Engineer: The target is a DUF5615 domain-containing protein from unclassified Halobacteriales.

Target sequence: MTWSVIANEHVKRVFVTELRAHGFDVEWVNTGYESGTSDSDHLQQSVETGAILLTNDSDFVRRHDGYEHAGIVLYDDRNVSVMEFVRAFKRVERFVPTNELVGNVVWLDSWVE

Starting binder: MSEKEKLIEESEKLIEEGFKEVSESYAEYVRTGKLDNPKPIIAHSQATVVFRSFLKVPDELSEEDILLFARIMREQVEVFRSQ

A model of the two together, with the target as the first chain:
Amino acid sequence: MTWSVIANEHVKRVFVTELRAHGFDVEWVNTGYESGTSDSDHLQQSVETGAILLTNDSDFVRRHDGYEHAGIVLYDDRNVSVMEFVRAFKRVERFVPTNELVGNVVWLDSWVE
Amino acid sequence: MSEKEKLIEESEKLIEEGFKEVSESYAEYVRTGKLDNPKPIIAHSQATVVFRSFLKVPDELSEEDILLFARIMREQVEVFRSQ
Repeated sequence: MTWSVIANEHVKRVFVTELRAHGFDVEWVNTGYESGTSDSDHLQQSVETGAILLTNDSDFVRRHDGYEHAGIVLYDDRNVSVMEFVRAFKRVERFVPTNELVGNVVWLDSWVE
Repeated sequence: MSEKEKLIEESEKLIEEGFKEVSESYAEYVRTGKLDNPKPIIAHSQATVVFRSFLKVPDELSEEDILLFARIMREQVEVFRSQ
């Protein structure tokens, strides 16, 4: 029932660690890939595996509007504490059917109480 | 009808009417071709997710969940109203 997640290289370690501690299967992409190519690999992997893309980069969302993916979760780590992030992430998983995330974006900050 | 029941009913209407307003506003935004701002894209997608989730799991949503969905939808509406 728990989502598979691909966290891009800019997601802070503490968010990845806490998601894993709460049972999410998180693959964290290491730095070192060139831009463009890295994005293409993440999108393809999301489509192939059904994994949710996790990013803190709203420009990534804009650049890939209309692209296929299994869902994007966006957050602003300046506005959302780690515990707010985890609670909001679990709230989205609880209420949003997985098929409704396909091709769509959730801005996690809106799901903070 | 209690105040609580009235608030829930108003929230459900907001979810439905808000999604309609967001969808119409987004169609106009796309028609104008100004796509350098991620906020309208995010707002439309999130409103779609909230509305479709509301439709698919209505019996599993508590009153607090309906209020949350309505608050989120209102926020997406405001993205377009503040343009």

Analyst: Every structure and every effect on binding here is computed rather than measured.

Engineer: Hypothetically, would D36P with V49S leave the starting design worse at binding the target, or better?

Analyst: Far worse, by prediction, with no reliable bound arrangement. The binder's V49, in helix 2, rests against target V96 and N104, while binder D36, in a loop, only grazes target R62. Serine removes nonpolar surface and proline restricts the loop, so either could be responsible.

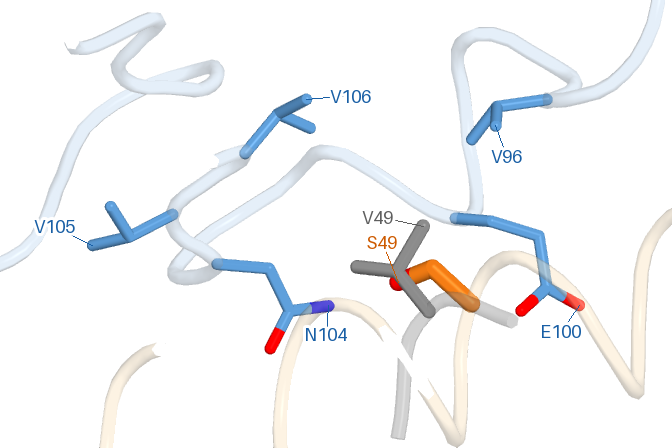
V49S near target V96, N104 and V105, with the old side chain gray, the new one orange and target residues blue. Throughout, dashed lines are the polar contacts of just the one model drawn; only those that persist from model to model count as bonds in the text.

Engineer: Is predicted binding lower or higher after S45V?

Analyst: Much lower, and the binder's position becomes uncertain. Its S45, in helix 2, hydrogen bonds to target N104 and the backbone of V105. Valine has no hydroxyl to make those bonds, which probably explains the loss.

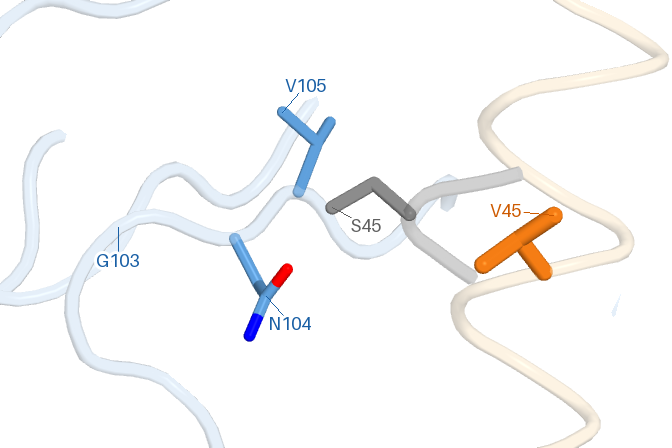
S45V overlaid on the earlier pose, near target G103, N104 and V105.

Engineer: Is the Q46M and R71Q variant predicted to strengthen or weaken binding?

Analyst: To weaken it greatly, leaving no trustworthy pose. The binder's Q46, in helix 2, hydrogen bonds to target S110, W111 and the backbone of W107, a network methionine cannot reproduce. Binder R71, in helix 3, bonds to the backbone of target S110 and V112, though it lies near the target's like-charged R91. The two effects can't be separated.

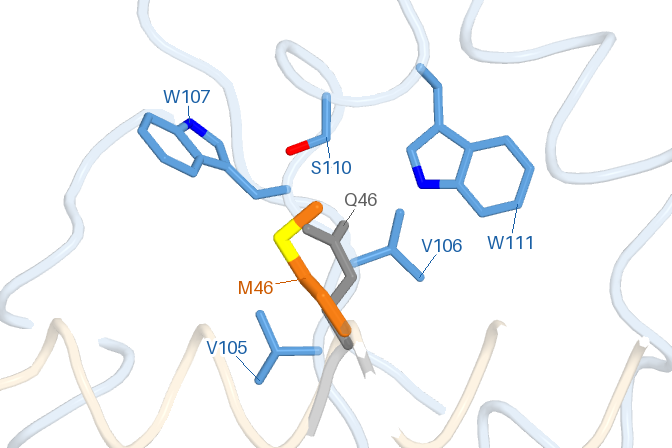
Q46M overlaid on the earlier pose, near target W107, S110 and W111.

Engineer: Is L68I likely to hurt the interaction?

Analyst: No, predicted binding stays about the same. In helix 3, leucine touches target R91 and W111, while isoleucine touches R91 and E113. Elsewhere, binder K56 loses its packing against target E100, and binder R71 no longer sits near target R91. These shifts may offset each other. The starting design remains the running best.

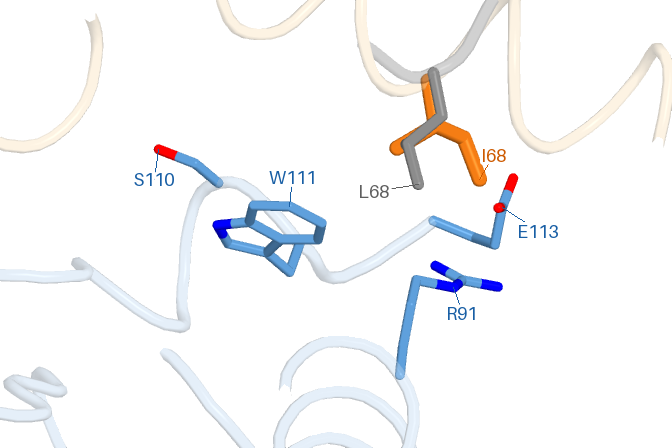
L68I near target R91, W111 and E113.

Engineer: True or false: S53M with I72M would cost the binder some binding.

Analyst: True, the predicted loss is large. In helix 2, S53 only skims the target, whereas M53 lies against its V96, P97 and E100. In helix 3, I72 meets target S110 and W111, but M72 keeps only W111. Crowding at 53 or a looser fit at 72 might be the cause. Added contact need not mean a better design.

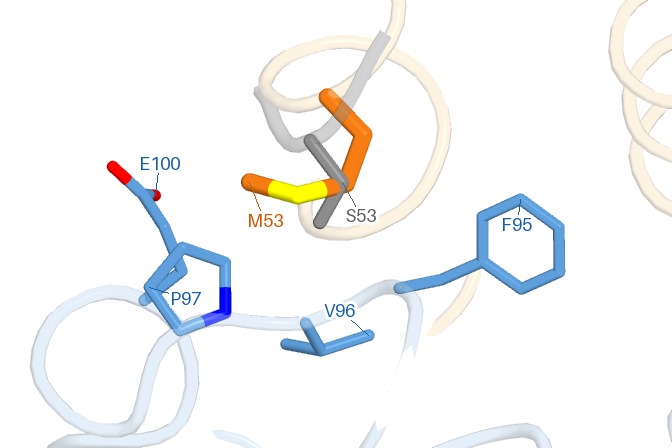
S53M near target V96, P97 and E100.

Engineer: Would the binder hold the target more tightly or less with I42F and K56H?

Analyst: Far less tightly, as modelled. Both are in helix 2. I42 nestles among target V61, L74, V105 and W107, and phenylalanine trades V105 for S58. Histidine reduces K56's salt bridge with target E100 to a hydrogen bond. Binder S53 gains target V96, but binder P38 and I41 lose contact with target S58 and R62, respectively. The bulky ring may displace the helix, though the lost charge pair could matter as much.

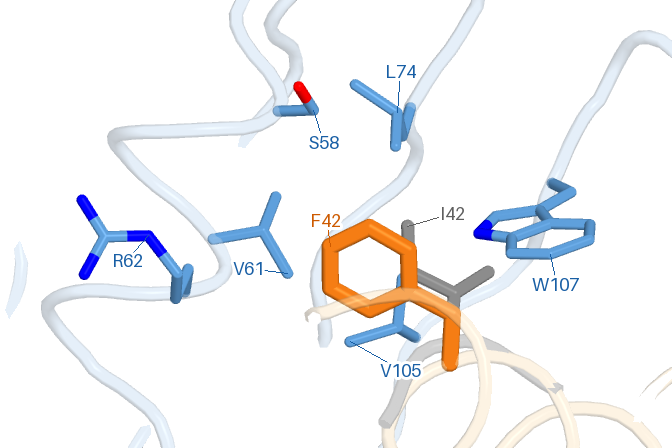
I42F among target S58, V61, L74, V105 and W107.

Engineer: Does R52L leave binding lower or higher?

Analyst: Far lower in the prediction, with no dependable placement. The binder's R52, in helix 2, lies against target E100. No salt bridge is modelled, but a long, positive side chain plausibly suits that acidic neighbor better than leucine does.

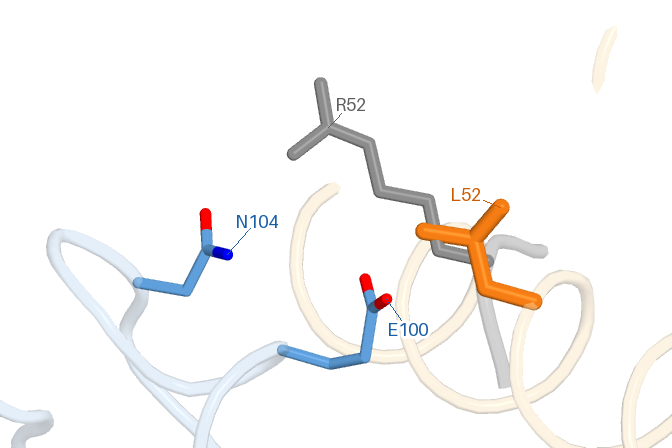
R52L near target E100 and N104.

Engineer: Do D36S and L61Q together strengthen or weaken binding?

Analyst: Neither, predicted binding is about level. S36 makes a backbone hydrogen bond with target R62, and binder Q46 gains one with target V105. The binder's loop position 61 has no steady contact before or after. The new bonds bring no clear benefit, and neither change is kept.

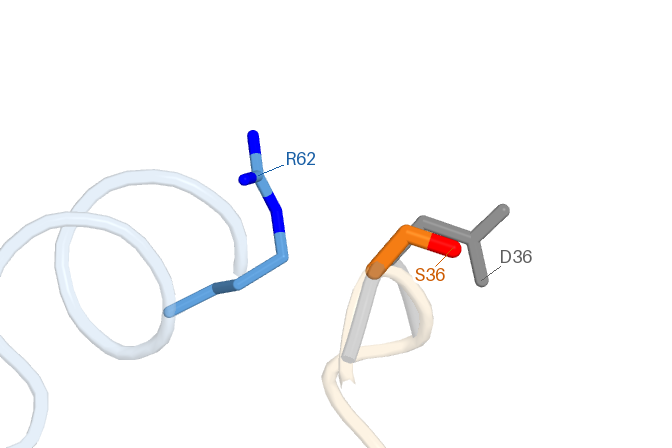
D36S near target R62.

Engineer: Is Q46W likely to hurt?

Analyst: Yes, the predicted damage is large, and the binder finds no convincing pose. This time position 46 changes alone. Like methionine, tryptophan lacks the amide that links glutamine to target W107, S110 and W111, so that network probably matters. The ring may also be too big.

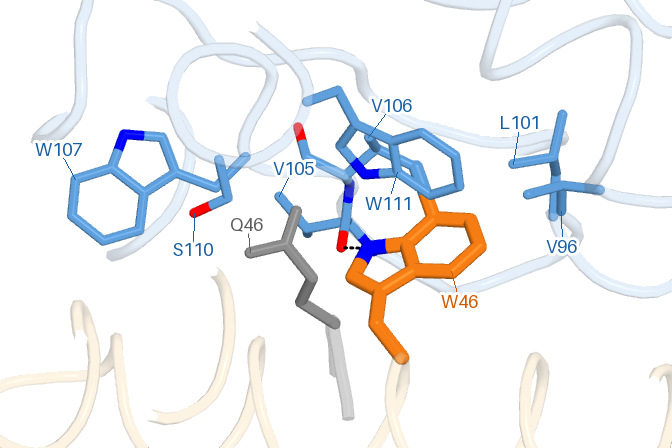
Q46W near target V105, W107, S110 and W111.

Engineer: True or false: L35M would cost some binding.

Analyst: False, predicted binding holds about steady. This binder loop position brushes target R62 as leucine, and R62 and D65 as methionine. Such glancing contacts seem to count for little, and L35 stays.

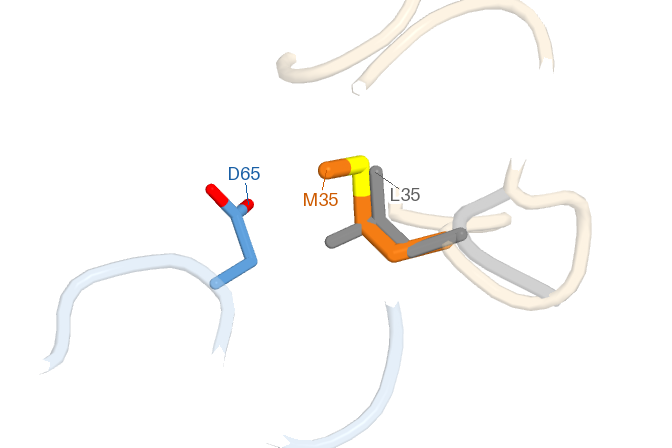
L35M near target D65.

Engineer: Hypothetically, would the binder be worse or better at binding the target with S45L?

Analyst: Far worse, by prediction, without a credible bound pose. Like valine, leucine is larger than serine and cannot make its hydrogen bonds to target N104 and V105. Both results suggest this site needs a small, polar side chain.

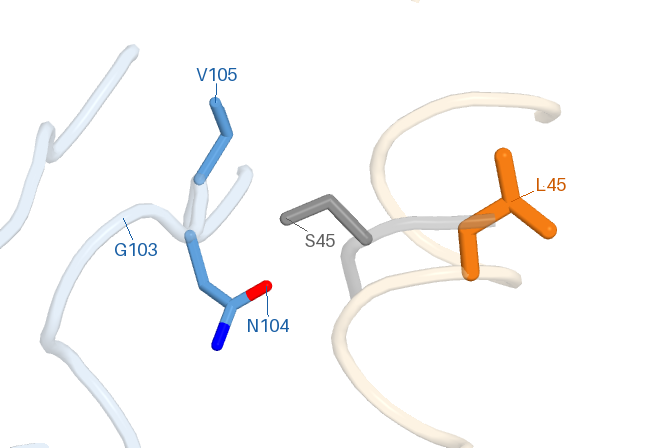
S45L near target G103, N104 and V105.

Engineer: Is binding lower or higher after Q76M?

Analyst: Higher, in the prediction. In helix 3, Q76 hardly reaches target S110, while M76 settles against target W107. A flexible, nonpolar side chain suits an aromatic ring, which likely explains the gain. Binder Q46 also gains the backbone bond to target V105, but that appeared earlier without a benefit. This becomes the running best.

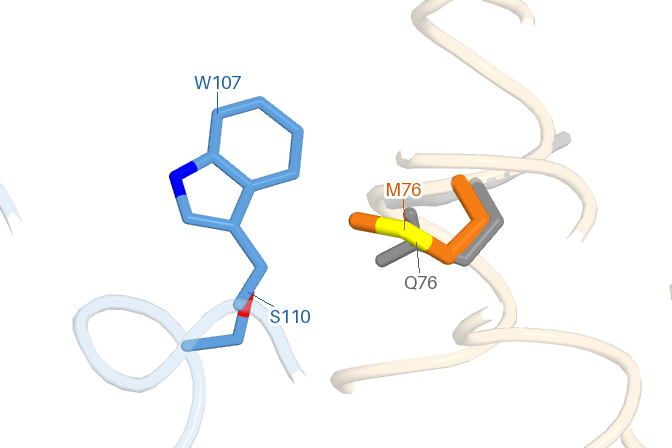
Q76M near target W107 and S110.

Engineer: On that design, do L35R and V49E together strengthen or weaken binding?

Analyst: They are predicted to weaken it sharply, and the pose becomes unreliable. R35 would bring a positive charge near target R62, and E49 a negative one against the nonpolar target V96. Both variants with a polar residue at 49 fare badly, which hints at a need for nonpolar contact, but each includes another change.

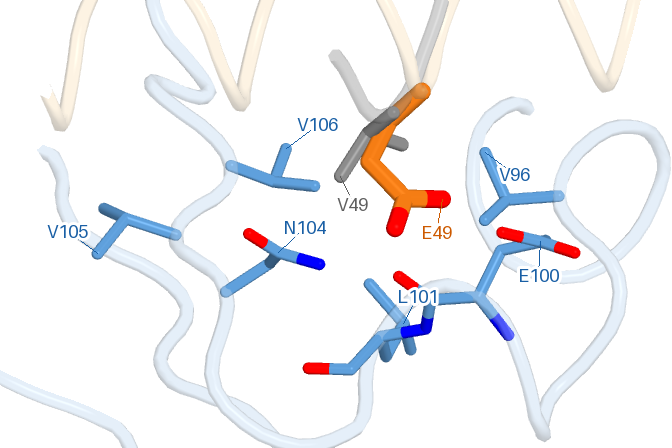
V49E overlaid on the earlier pose, near target V96, E100 and N104.

Engineer: Are P58K and F80L together likely to hurt?

Analyst: No, they are predicted to help. Neither position, 58 in helix 2 or 80 in helix 3, has steady target contact before or after. However, binder K56 and V57 now meet target P97, and K56 hydrogen bonds to target N99. Replacing proline may let the end of helix 2 settle differently, but neither change is tested alone. Both join Q76M in the running best.

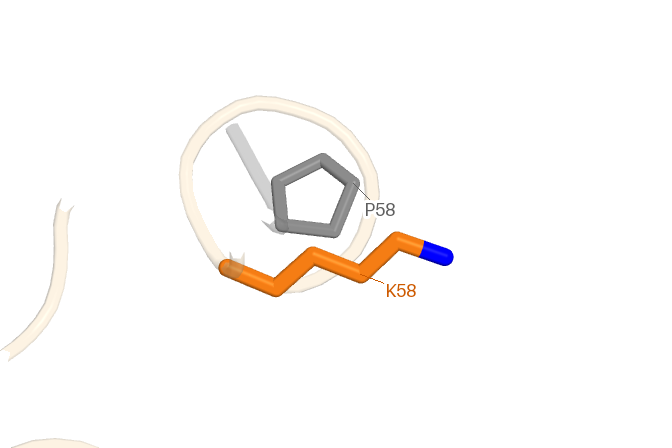
P58K, with no target residue close enough to draw.

Engineer: True or false: H44Y would cost some binding.

Analyst: False, predicted binding is essentially unchanged. Although position 44 is in the binder's helix 2, neither side chain makes lasting contact with the target. H44 stays.

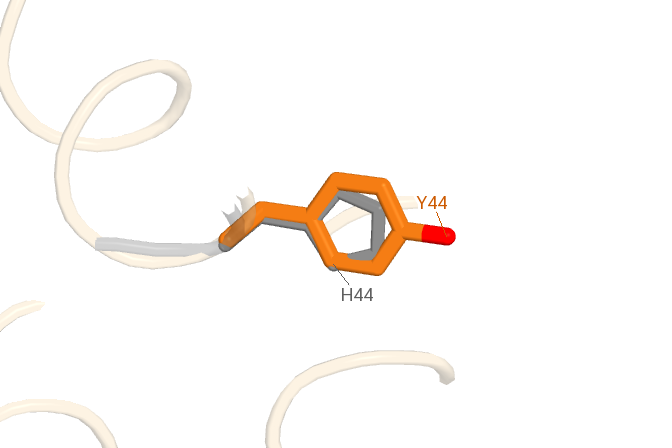
H44Y, with no target residue close enough to draw.

Engineer: Would D36G with V57I loosen the binder's grip on the target or tighten it?

Analyst: Neither, as modelled. In the running best, D36 has a backbone hydrogen bond to target R62, which fades to a light touch with glycine. Position 57, in helix 2, exchanges target P97 for F95, one nonpolar contact for another. Neither change is kept.

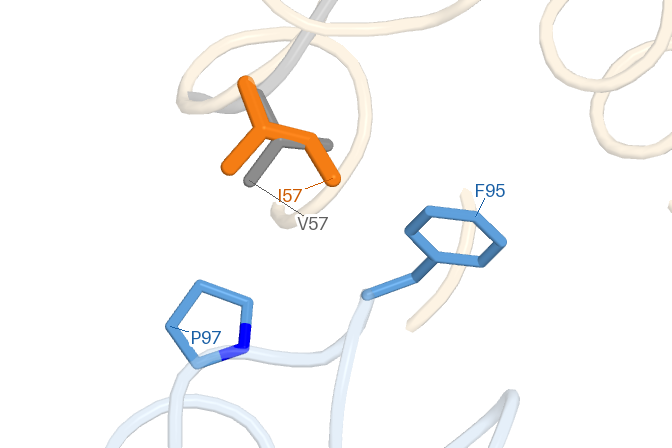
V57I near target F95 and P97.

Engineer: Which design is best overall?

Analyst: The one carrying P58K, Q76M and F80L. Its modelled interface is confident, and it is predicted to bind far better than the start.

Final binder: MSEKEKLIEESEKLIEEGFKEVSESYAEYVRTGKLDNPKPIIAHSQATVVFRSFLKVKDELSEEDILLFARIMREMVEVLRSQ

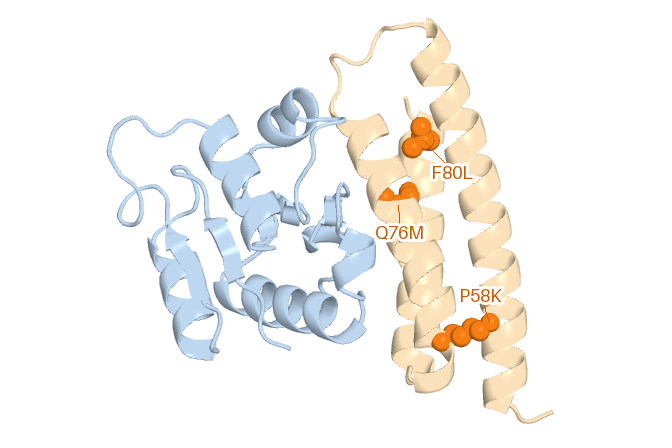
The final complex, with the target pale blue, the binder pale orange and side chains that differ from the start as orange spheres.

Engineer: What does this target want from a binder?

Analyst: The predictions favor a polar core on binder helix 2: a small serine at 45 for target N104 and V105, and glutamine at 46 for target W107, S110 and W111. Further along, they favor arginine at 52 beside target E100. Paired changes suggest, less firmly, keeping the binder's nonpolar I42 and V49 and its salt-bridging K56.

On helix 3, binder L68, F69 and I72 cover target W111, and methionine is favored at 76 against target W107. Binder K58 and L80 are predicted to help as a pair, apparently indirectly. Binder positions 35, 36, 44, 57, 61 and 68 tolerate some substitutions.

The predictions argue against nonpolar or bulky replacements at 45 and 46 and against leucine at 52. More tentatively, they disfavor an aromatic ring at 42 and polar side chains at 49.